Mutating a minibinder against a periplasmic phosphodiesterase

The target is the bifunctional 2',3'-cyclic nucleotide 2'-phosphodiesterase/3'-nucleotidase periplasmic protein from Pseudomonadota, possibly one domain of it: MSNNVTKDNLTVNFSTDWFTHNIPSLSYIFEQFTPQRILEIGSFEGRSTHFFTEEMLKYHNEIEIHCIDSWEGGLEHQGKWDMSSVEQSFNENIQTLMIYAKRCRKSLNIIKHKGYSHTKMIELLAKGEAGKFDFIYIDGSHEAPDVLFDAILAHKLVKNNGIIAFDDYLWSPEENGKQNHYHLVKPAVDAYVNIYQQKLHVLQMLPVYQLYIQKLSD

The starting binder has 65 residues: QELSPRARRAFEEFKRRLAAESDSDEDVDDLLYNVWVYPDPEGRTNLAIYYKLGGLIHIDPVLVP

A model of the two together, with the target as the first chain:
């Protein structure tokens, strides 16, 4: 399976393909909801950023993507990745996307927010960005308290009828019955969905390795 | 979505456990909203079962043996 993507004589390099499993569901979401302004939490090398750019430019001539990542790595990255090299790959891949968009005569605005997700989302709220995002992709920390905090902040930032996607919803490094739930996405997302069940609904039409919700109200 | 015979057996076993745990007069099939099949990172087949019980939304993973 190739991690190299060539587009208009440009090559984009990714060192992993874990994102590929989510493409059918995300493509459906982007086709149905055509987001134009999105927030991504957990950008890594920019594989998802690249996919989002390609999908959004199918439906819009001008798009905006906010990318939040500390590039410090989480539990799942420890011992496996040189995070400064990951950030460098992200920067290079973004430059390639900017060149591609210019060649297509389309406007791509990628705003990089280096830091912790909760800090940067609070800053966005303080700048008046509540309800301003069409789609929010949460792929940050796998520690449940951080995931819950991200969910609550994203709920305020996403527009009514906008979509929040939670990556790794069904991911578990341990066997069933032996999980450390503190290090899982699912317990936090379940708490969010149940506490907020009058303010959202879960999209049921898609395979559920990720979980997708549509916001109904603040 | 059609389930394989093995996935069907795992799903029916889950339904029996849900019925026993609910202490409810409700038909267990009325609690169920959807079932998805997904591969875990090790390539094993799993179900994700969407149901409501006691006013709570559940999406439970179940490994297919």
């Amino acid at each position: 399976m190739s991690n190299n993507v060539t587009k208009d004589n440009l090559t984009v390099n990714f060192s992993t393909d874990w994102f590929t499993h989510n493409i059918p569901s995300l493509s459906y979401i982007f086709e149905q909801f055509t987001p134009q302004r999105i927030l991504e939490i957990g950008s890594f090398e920019g594989r998802s950023t690249h996919f989002f750019t390609e999908e959004m430019l199918k439906y819009h001539n001008e798009i905006e993507i906010h990318c939040i990542d500390s590039w410090e790595g989480g539990l799942e990255h420890q011992g496996k990745w040189d995070m400064s090299s990951v950030e460098q790959s992200f920067n290079e891949n973004i430059q390639t996307l900017m060149i591609y968009a210019k060649r297509c005569r389309k406007s791509l605005n990628i705003i990089k927010h280096k830091g912790y997700s909760h800090t940067k989302m609070i800053e966005l709220l303080a700048k008046g960005e509540a309800g301003k995002f069409d789609f929010i992709y949460i792929d940050g920390s796998h520690e449940a308290p951080d995931v819950l905090f991200d969910a609550i902040l994203a709920h305020k930032l996403v527009k009514n009828n906008g979509i929040i996607a939670f990556d790794d919803y069904l991911w578990s490094p341990e066997e069933n019955g032996k999980q450390n739930h503190y290090h899982l996405v699912k317990p936090a997302v379940d708490a969010y969905v149940n506490i907020y069940q009058q303010k959202l609904h879960v999209l049921q039409m898609l395979p559920v390795y990720q979980l997708y919700i549509q916001k109904l109200s603040d | 979505q059609e389930l394989s015979p093995r996935a069907r057996r795992a799903f029916e076993e889950f339904k029996r456990r849900l019925a026993a745990e609910s202490d409810s007069d409700e038909d267990v099939d009325d609690l169920l909203y959807n079932v998805w099949v997904y591969p875990d990172p090790e390539g094993r087949t799993n179900l994700a079962i969407y149901y409501k019980l006691g006013g709570l939304i559940h999406i439970d993973p179940v490994l297919v043996p």

The site has two parts. Binder strands 1 and 2 meet a largely nonpolar target loop, Gln204 to Tyr209. Strand 3 lies against a target helix, its backbone hydrogen-bonding to Lys186 and Asn194. All structures and changes in binding are computed, not measured. Each trial mutates the incumbent, the best binder so far; residues numbered above 65 always belong to the target.

Trial 1. Pro41→Ile + Ile57→Met + Asp60→Asn replaces residues that touch target Tyr209, Val193 and, faintly, Lys186, respectively. Predicted binding is essentially unchanged, so the incumbent stays. Ile41 moves to target Pro173, while Met57 preserves the isoleucine's contacts, probably because it too is nonpolar.

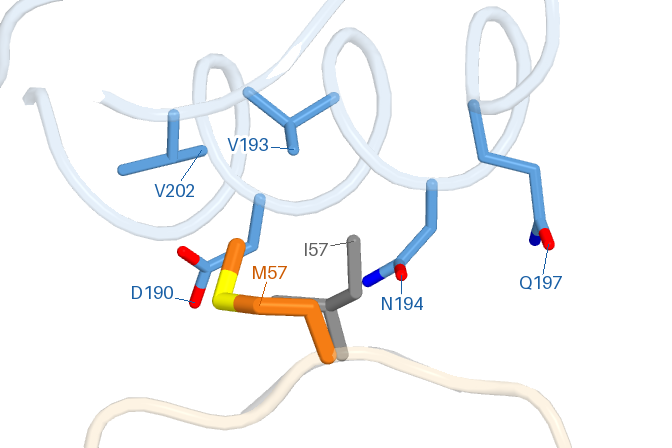
Ile57→Met, old side chain gray and new orange, with target Asp190, Val193, Asn194, Gln197 and Val202 in blue. Each close-up shows one of several predicted models, with close polar atoms joined by dashes; the text goes by what most predictions agree on, which may be fewer bonds.

Trial 2. Tyr33→Thr removes a ring that grazes target Gln204. The prediction holds level, and the mutation is set aside. Thr33 hydrogen-bonds to Gln204, but that bond may only repay the cost of displacing water.

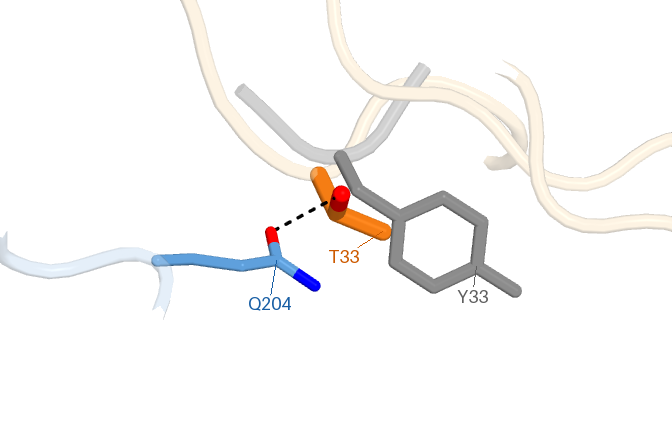
Tyr33→Thr beside target Gln204.

Trial 3. Pro39→Gly + Tyr50→Thr + Leu56→Ala shrinks a proline without a steady partner and side chains resting on target Gln204 and Asn194. A predicted loss follows. The binder shifts, Thr50 and Ala56 scarcely reach the target, and Ile57 leaves Val193, suggesting that the missing bulk supports the fit.

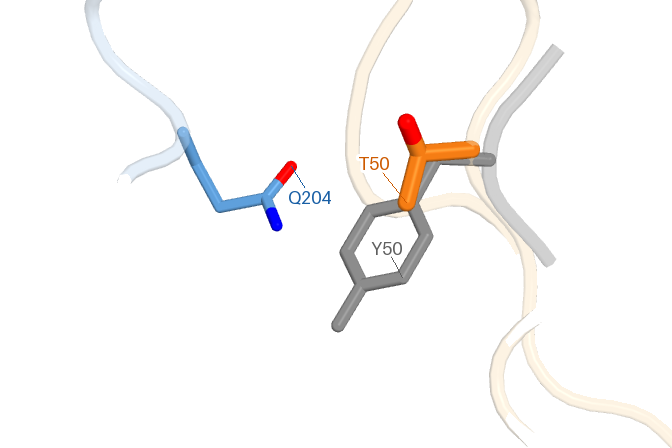
Tyr50→Thr beside target Gln204.

Trial 4. Leu56→Ile + Ile59→Glu + Asp60→Arg alters strand 3 where it meets target Asn194, Tyr169 and Lys186. The predicted loss is large, and the binder cannot be placed reliably. Burying a charge in place of nonpolar Ile59 is one plausible cause.

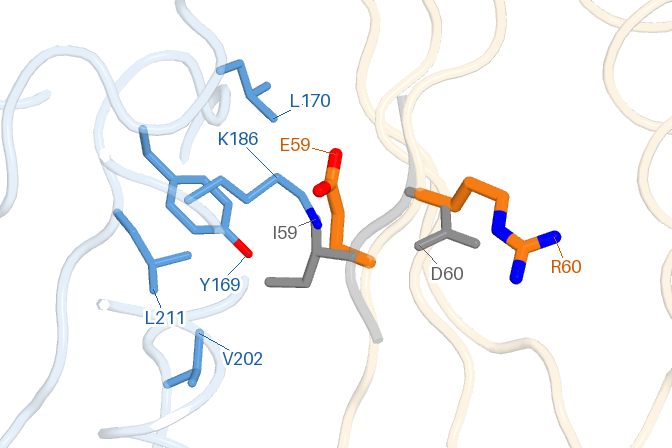
Ile59→Glu + Asp60→Arg, overlaid on the incumbent's pose, with target Tyr169, Leu170, Lys186, Val202 and Leu211.

Trial 5. Tyr50→Leu + Leu56→Tyr + Asp60→Pro changes residues that lean on target Gln204 and Asn194 and brush Lys186. The result is a large predicted loss, with no dependable binding geometry. Proline may distort strand 3, although the other mutations could contribute.

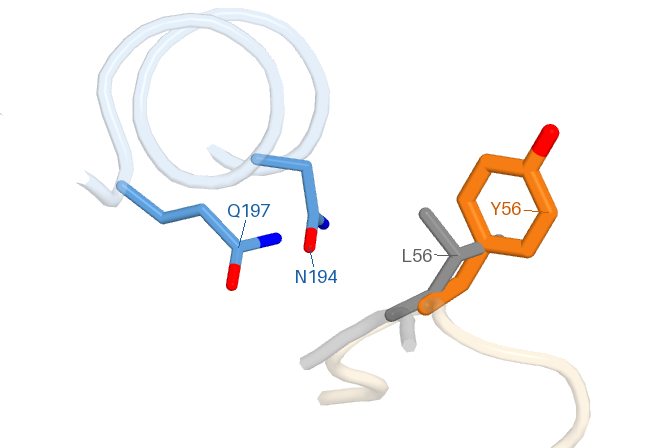
Leu56→Tyr, overlaid on the incumbent's pose, with target Asn194 and Gln197.

Trial 6. Leu56→Pro replaces only the side chain lying against target Asn194. This brings a large predicted loss and leaves the binder's position uncertain. Proline restricts the backbone and lacks an amide hydrogen, so it probably disturbs the strand where neighbouring Gly55 and Ile57 hydrogen-bond to the target.

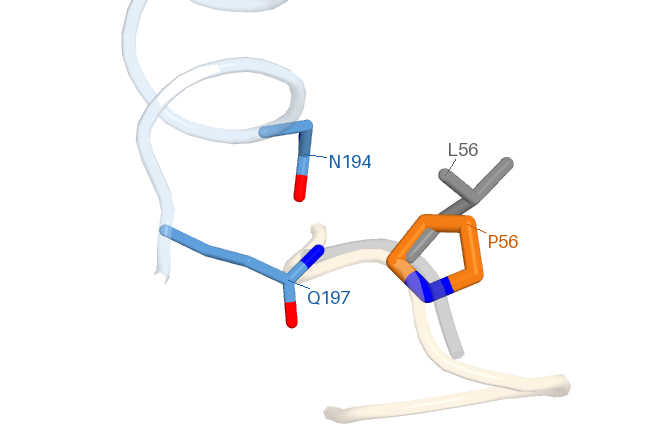
Leu56→Pro near target Asn194 and Gln197.

Trial 7. Leu56→Phe + Ile57→Thr + Leu63→Val exchanges the partners of target Asn194 and Val193, plus a leucine without lasting contact. Again the predicted loss is large, and no trustworthy complex emerges. The mutations cannot be separated, but position 56 is common to every loss so far.

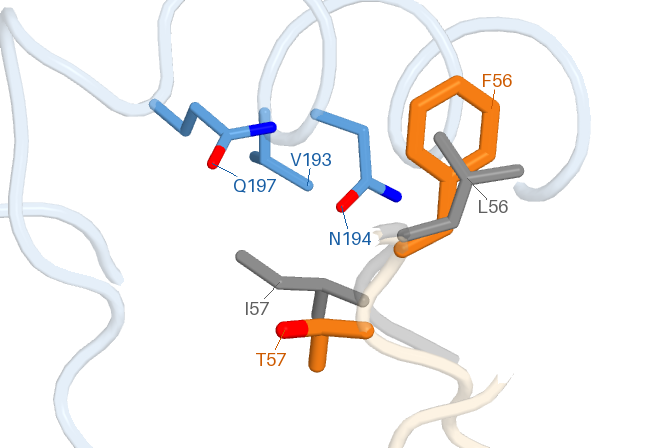
Leu56→Phe + Ile57→Thr with target Val193, Asn194 and Gln197.

Trial 8. Tyr33→Thr + Tyr50→Phe + Pro61→Ala replaces the tyrosines beside target Gln204 and a proline that skims Leu170, Asn176 and Lys186. A predicted gain makes this the incumbent. Thr33 hydrogen-bonds to Gln204, Phe50 reaches Val208 and Ala61 settles against Leu170, while binder Trp36 rearranges and loses its bond to the Leu206 backbone. Since Tyr33→Thr alone is neutral, better nonpolar packing at 50 or 61, or the combination, is the likely cause.

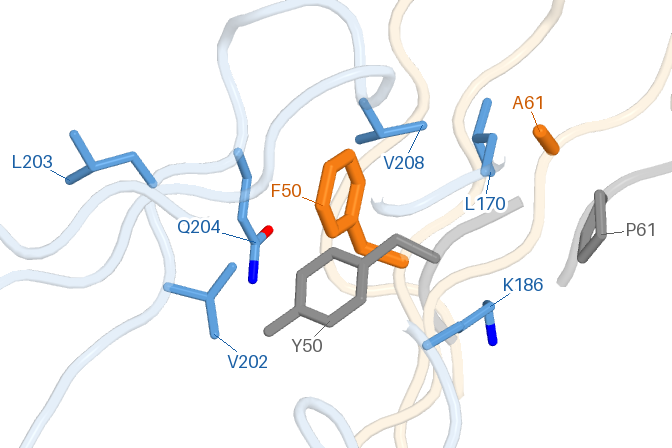
Tyr50→Phe + Pro61→Ala with target Leu170, Lys186, Val202, Leu203, Gln204 and Val208.

Trial 9. Ile57→Gln puts a polar side chain where isoleucine covers target Val193. Neither gain nor loss is predicted, and isoleucine stays. Gln57 keeps the backbone bond to Asn194 and trades Val193 packing for a hydrogen bond to Gln204, apparently an even exchange.

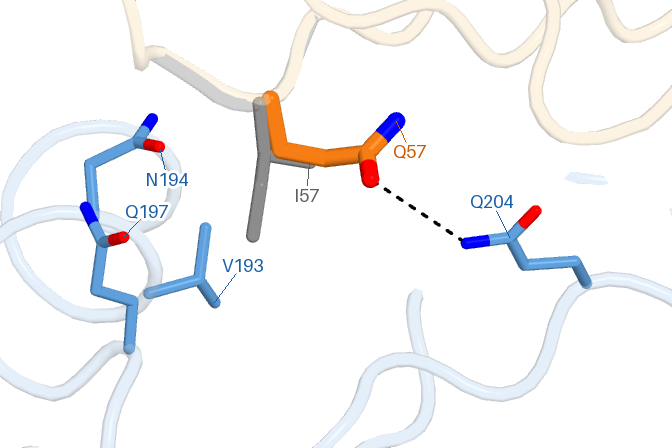
Ile57→Gln with target Val193, Asn194, Gln197 and Gln204.

Trial 10. Pro39→Ser + Asn46→Glu + Leu56→Met changes residues at the fringe of target Tyr209 and the leucine on Asn194. Together they give a predicted loss. Met56 still meets Asn194, but binder Ile57 parts from Val193, so strand 3 may sit less snugly.

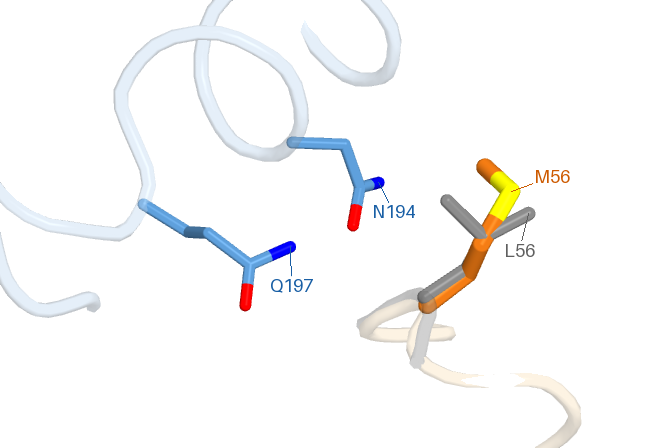
Leu56→Met near target Asn194 and Gln197.

Trial 11. Trp36→Phe reduces the ring lying on target Met205 and Leu206. The outcome is a predicted gain, and this variant becomes the incumbent. Phe36 retains those partners and adds Pro207, suggesting that the smaller aromatic ring fits this nonpolar loop better.

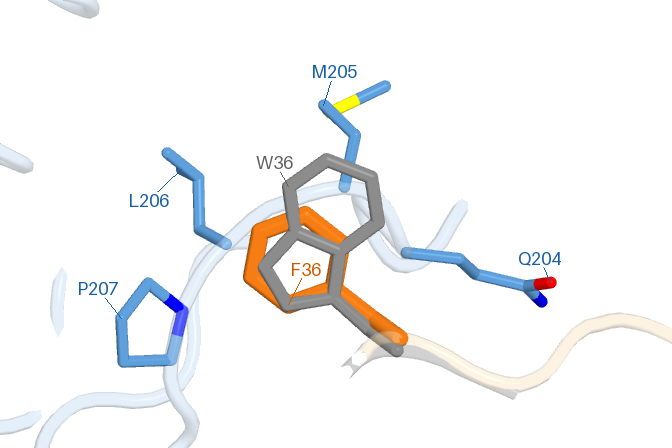
Trp36→Phe with target Gln204, Met205, Leu206 and Pro207.

Trial 12. Glu2→Arg + Arg8→Gln + Leu32→Ile involves no residue in steady contact with the target. A large loss is predicted. The new residues make no lasting contact either, yet binder Asn34 loses its bond to the Gln204 backbone, Phe50 leaves Val202 and Ile57 leaves Val193. The effect is presumably indirect.

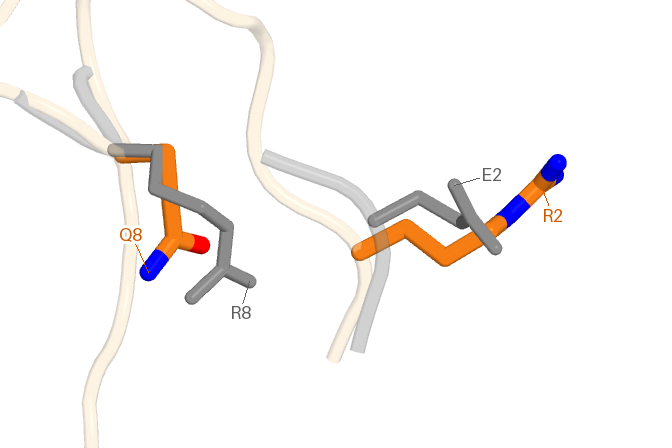
Glu2→Arg + Arg8→Gln, with the old binder overlaid on the new pose and no target residue near enough to draw.

Trial 13. Asn34→Arg + Phe36→Val + Tyr38→Glu recasts the face of strand 1 that meets target Gln204 through Pro207, and Tyr209. The variant shows a large predicted loss. Arg34 lacks the Gln204 backbone bond, and Val36 reaches only Pro207. New hydrogen bonds to Val208 and Tyr209 apparently cannot compensate for that bond and the aromatic rings.

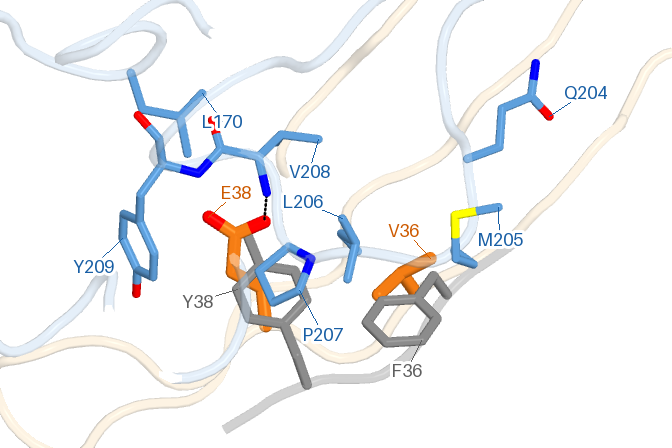
Phe36→Val + Tyr38→Glu with target Leu170 and Gln204 through Tyr209.

Trial 14. Asn34→His + Phe36→Tyr + Lys52→His replaces the partners of target Gln204 through Pro207 and a lysine grazing Gln197. The predicted loss is large. His34 and Tyr36 preserve the old contacts, though binder Ile57 slips off Val193. Tyrosine's hydroxyl may be costly to bury, but the contacts leave the size of the loss unexplained.

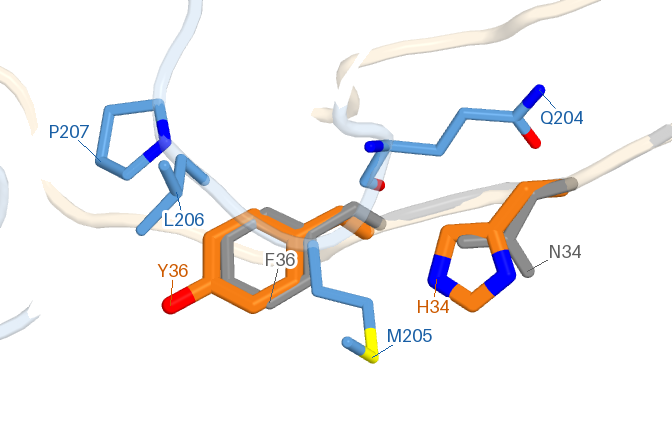
Asn34→His + Phe36→Tyr with target Gln204 through Pro207.

Trial 15. Phe36→Tyr + Asp40→Leu + Phe50→Tyr adds hydroxyls to the rings covering target Val202 and Gln204 through Val208, and replaces an aspartate brushing Tyr209. A large predicted loss results. Tyr36 bonds to the Met205 backbone and Leu40 meets Tyr209, but the rings give up Val202, Leu206, Pro207 and Val208. The hydroxyls probably draw them off this nonpolar surface.

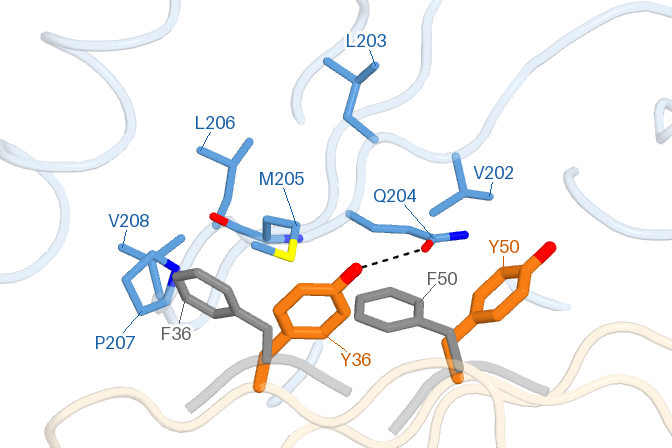
Phe36→Tyr + Phe50→Tyr with target Val202 through Val208.

Trial 16. Asn34→Leu + Phe36→Met + Ala48→Leu changes residues touching target Gln204 through Val208. This produces a large predicted loss. Met36 keeps its partners, but the Leu34 side chain cannot hydrogen-bond, and Leu48 meets Leu170 instead of Val208. Its bulk may displace binder Phe50, which loses Val202 and Val208.

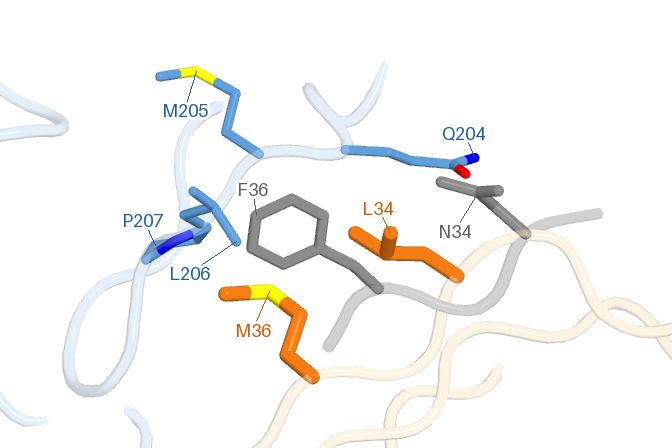
Asn34→Leu + Phe36→Met with target Gln204 through Pro207.

Trial 17. Glu13→Ala removes a charge from a binder helix position with no steady target partner. Predicted binding hardly moves, and the incumbent remains. Ala13 also makes no lasting contact, as expected outside the interface.

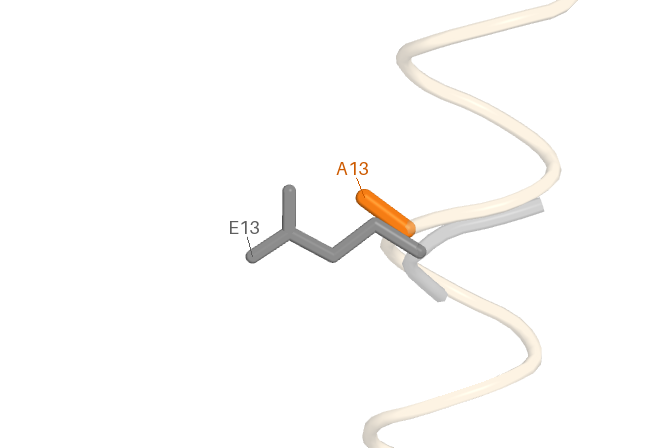
Glu13→Ala, with no target residue near enough to draw.

Trial 18. Glu2→Arg + Arg8→Gln + Asn46→His changes residues away from the interface and an asparagine skimming target Tyr209. The prediction is about even, so none is kept. His46 touches Tyr209 just as lightly. The tolerance of Arg2 and Gln8 here points to Leu32→Ile as the likely problem in trial 12, perhaps through a shift of adjoining strand 1.

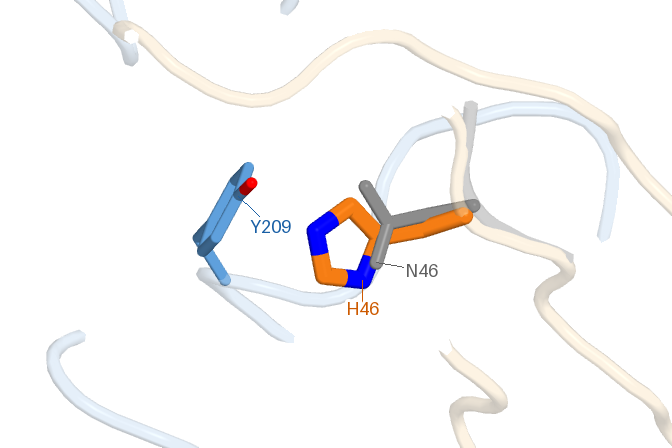
Asn46→His beside target Tyr209.

The best design carries Tyr33→Thr + Trp36→Phe + Tyr50→Phe + Pro61→Ala, with a confidently modelled interface and a large predicted gain over the start: QELSPRARRAFEEFKRRLAAESDSDEDVDDLLTNVFVYPDPEGRTNLAIFYKLGGLIHIDAVLVP

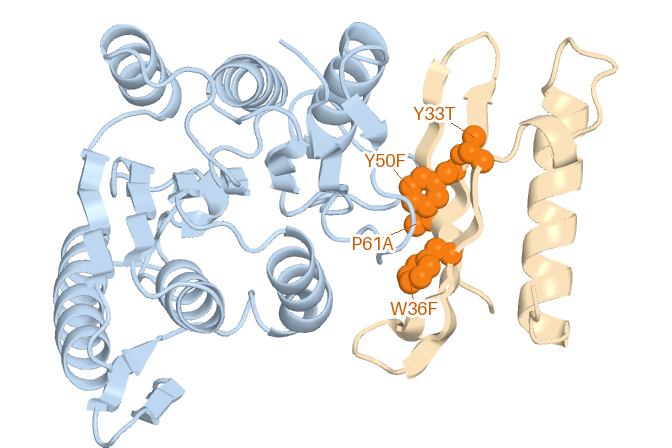
The final complex, target pale blue and binder pale orange, with side chains that differ from the start as orange spheres.

Against the target loop, the predictions favor plain aromatic rings: Phe36 on Met205, Leu206 and Pro207, and Phe50 on Val202, Gln204 and Val208. Only Phe36 is shown to help on its own. Around these rings, the favored binder hydrogen-bonds to target Gln204 through Asn34 and Thr33, lays Tyr38 on Pro207 and Tyr209, and fits small alanines at 48 and 61 against Val208 and Leu170.

Along the target helix, the predictions favor an undistorted binder backbone, with Gly55, Ile57 and Ile59 bonding to target Gln197, Asn194 and Lys186. Leucine suits position 56 and nonpolar isoleucine suits 59, while 57 also accepts methionine or glutamine. Proline at 56 is the clearest thing to avoid. Combined mutations also argue, less directly, against tyrosine or a small residue at 36, losing the hydrogen bond at 34, bulk at 48, charge at 59 and replacing Leu32.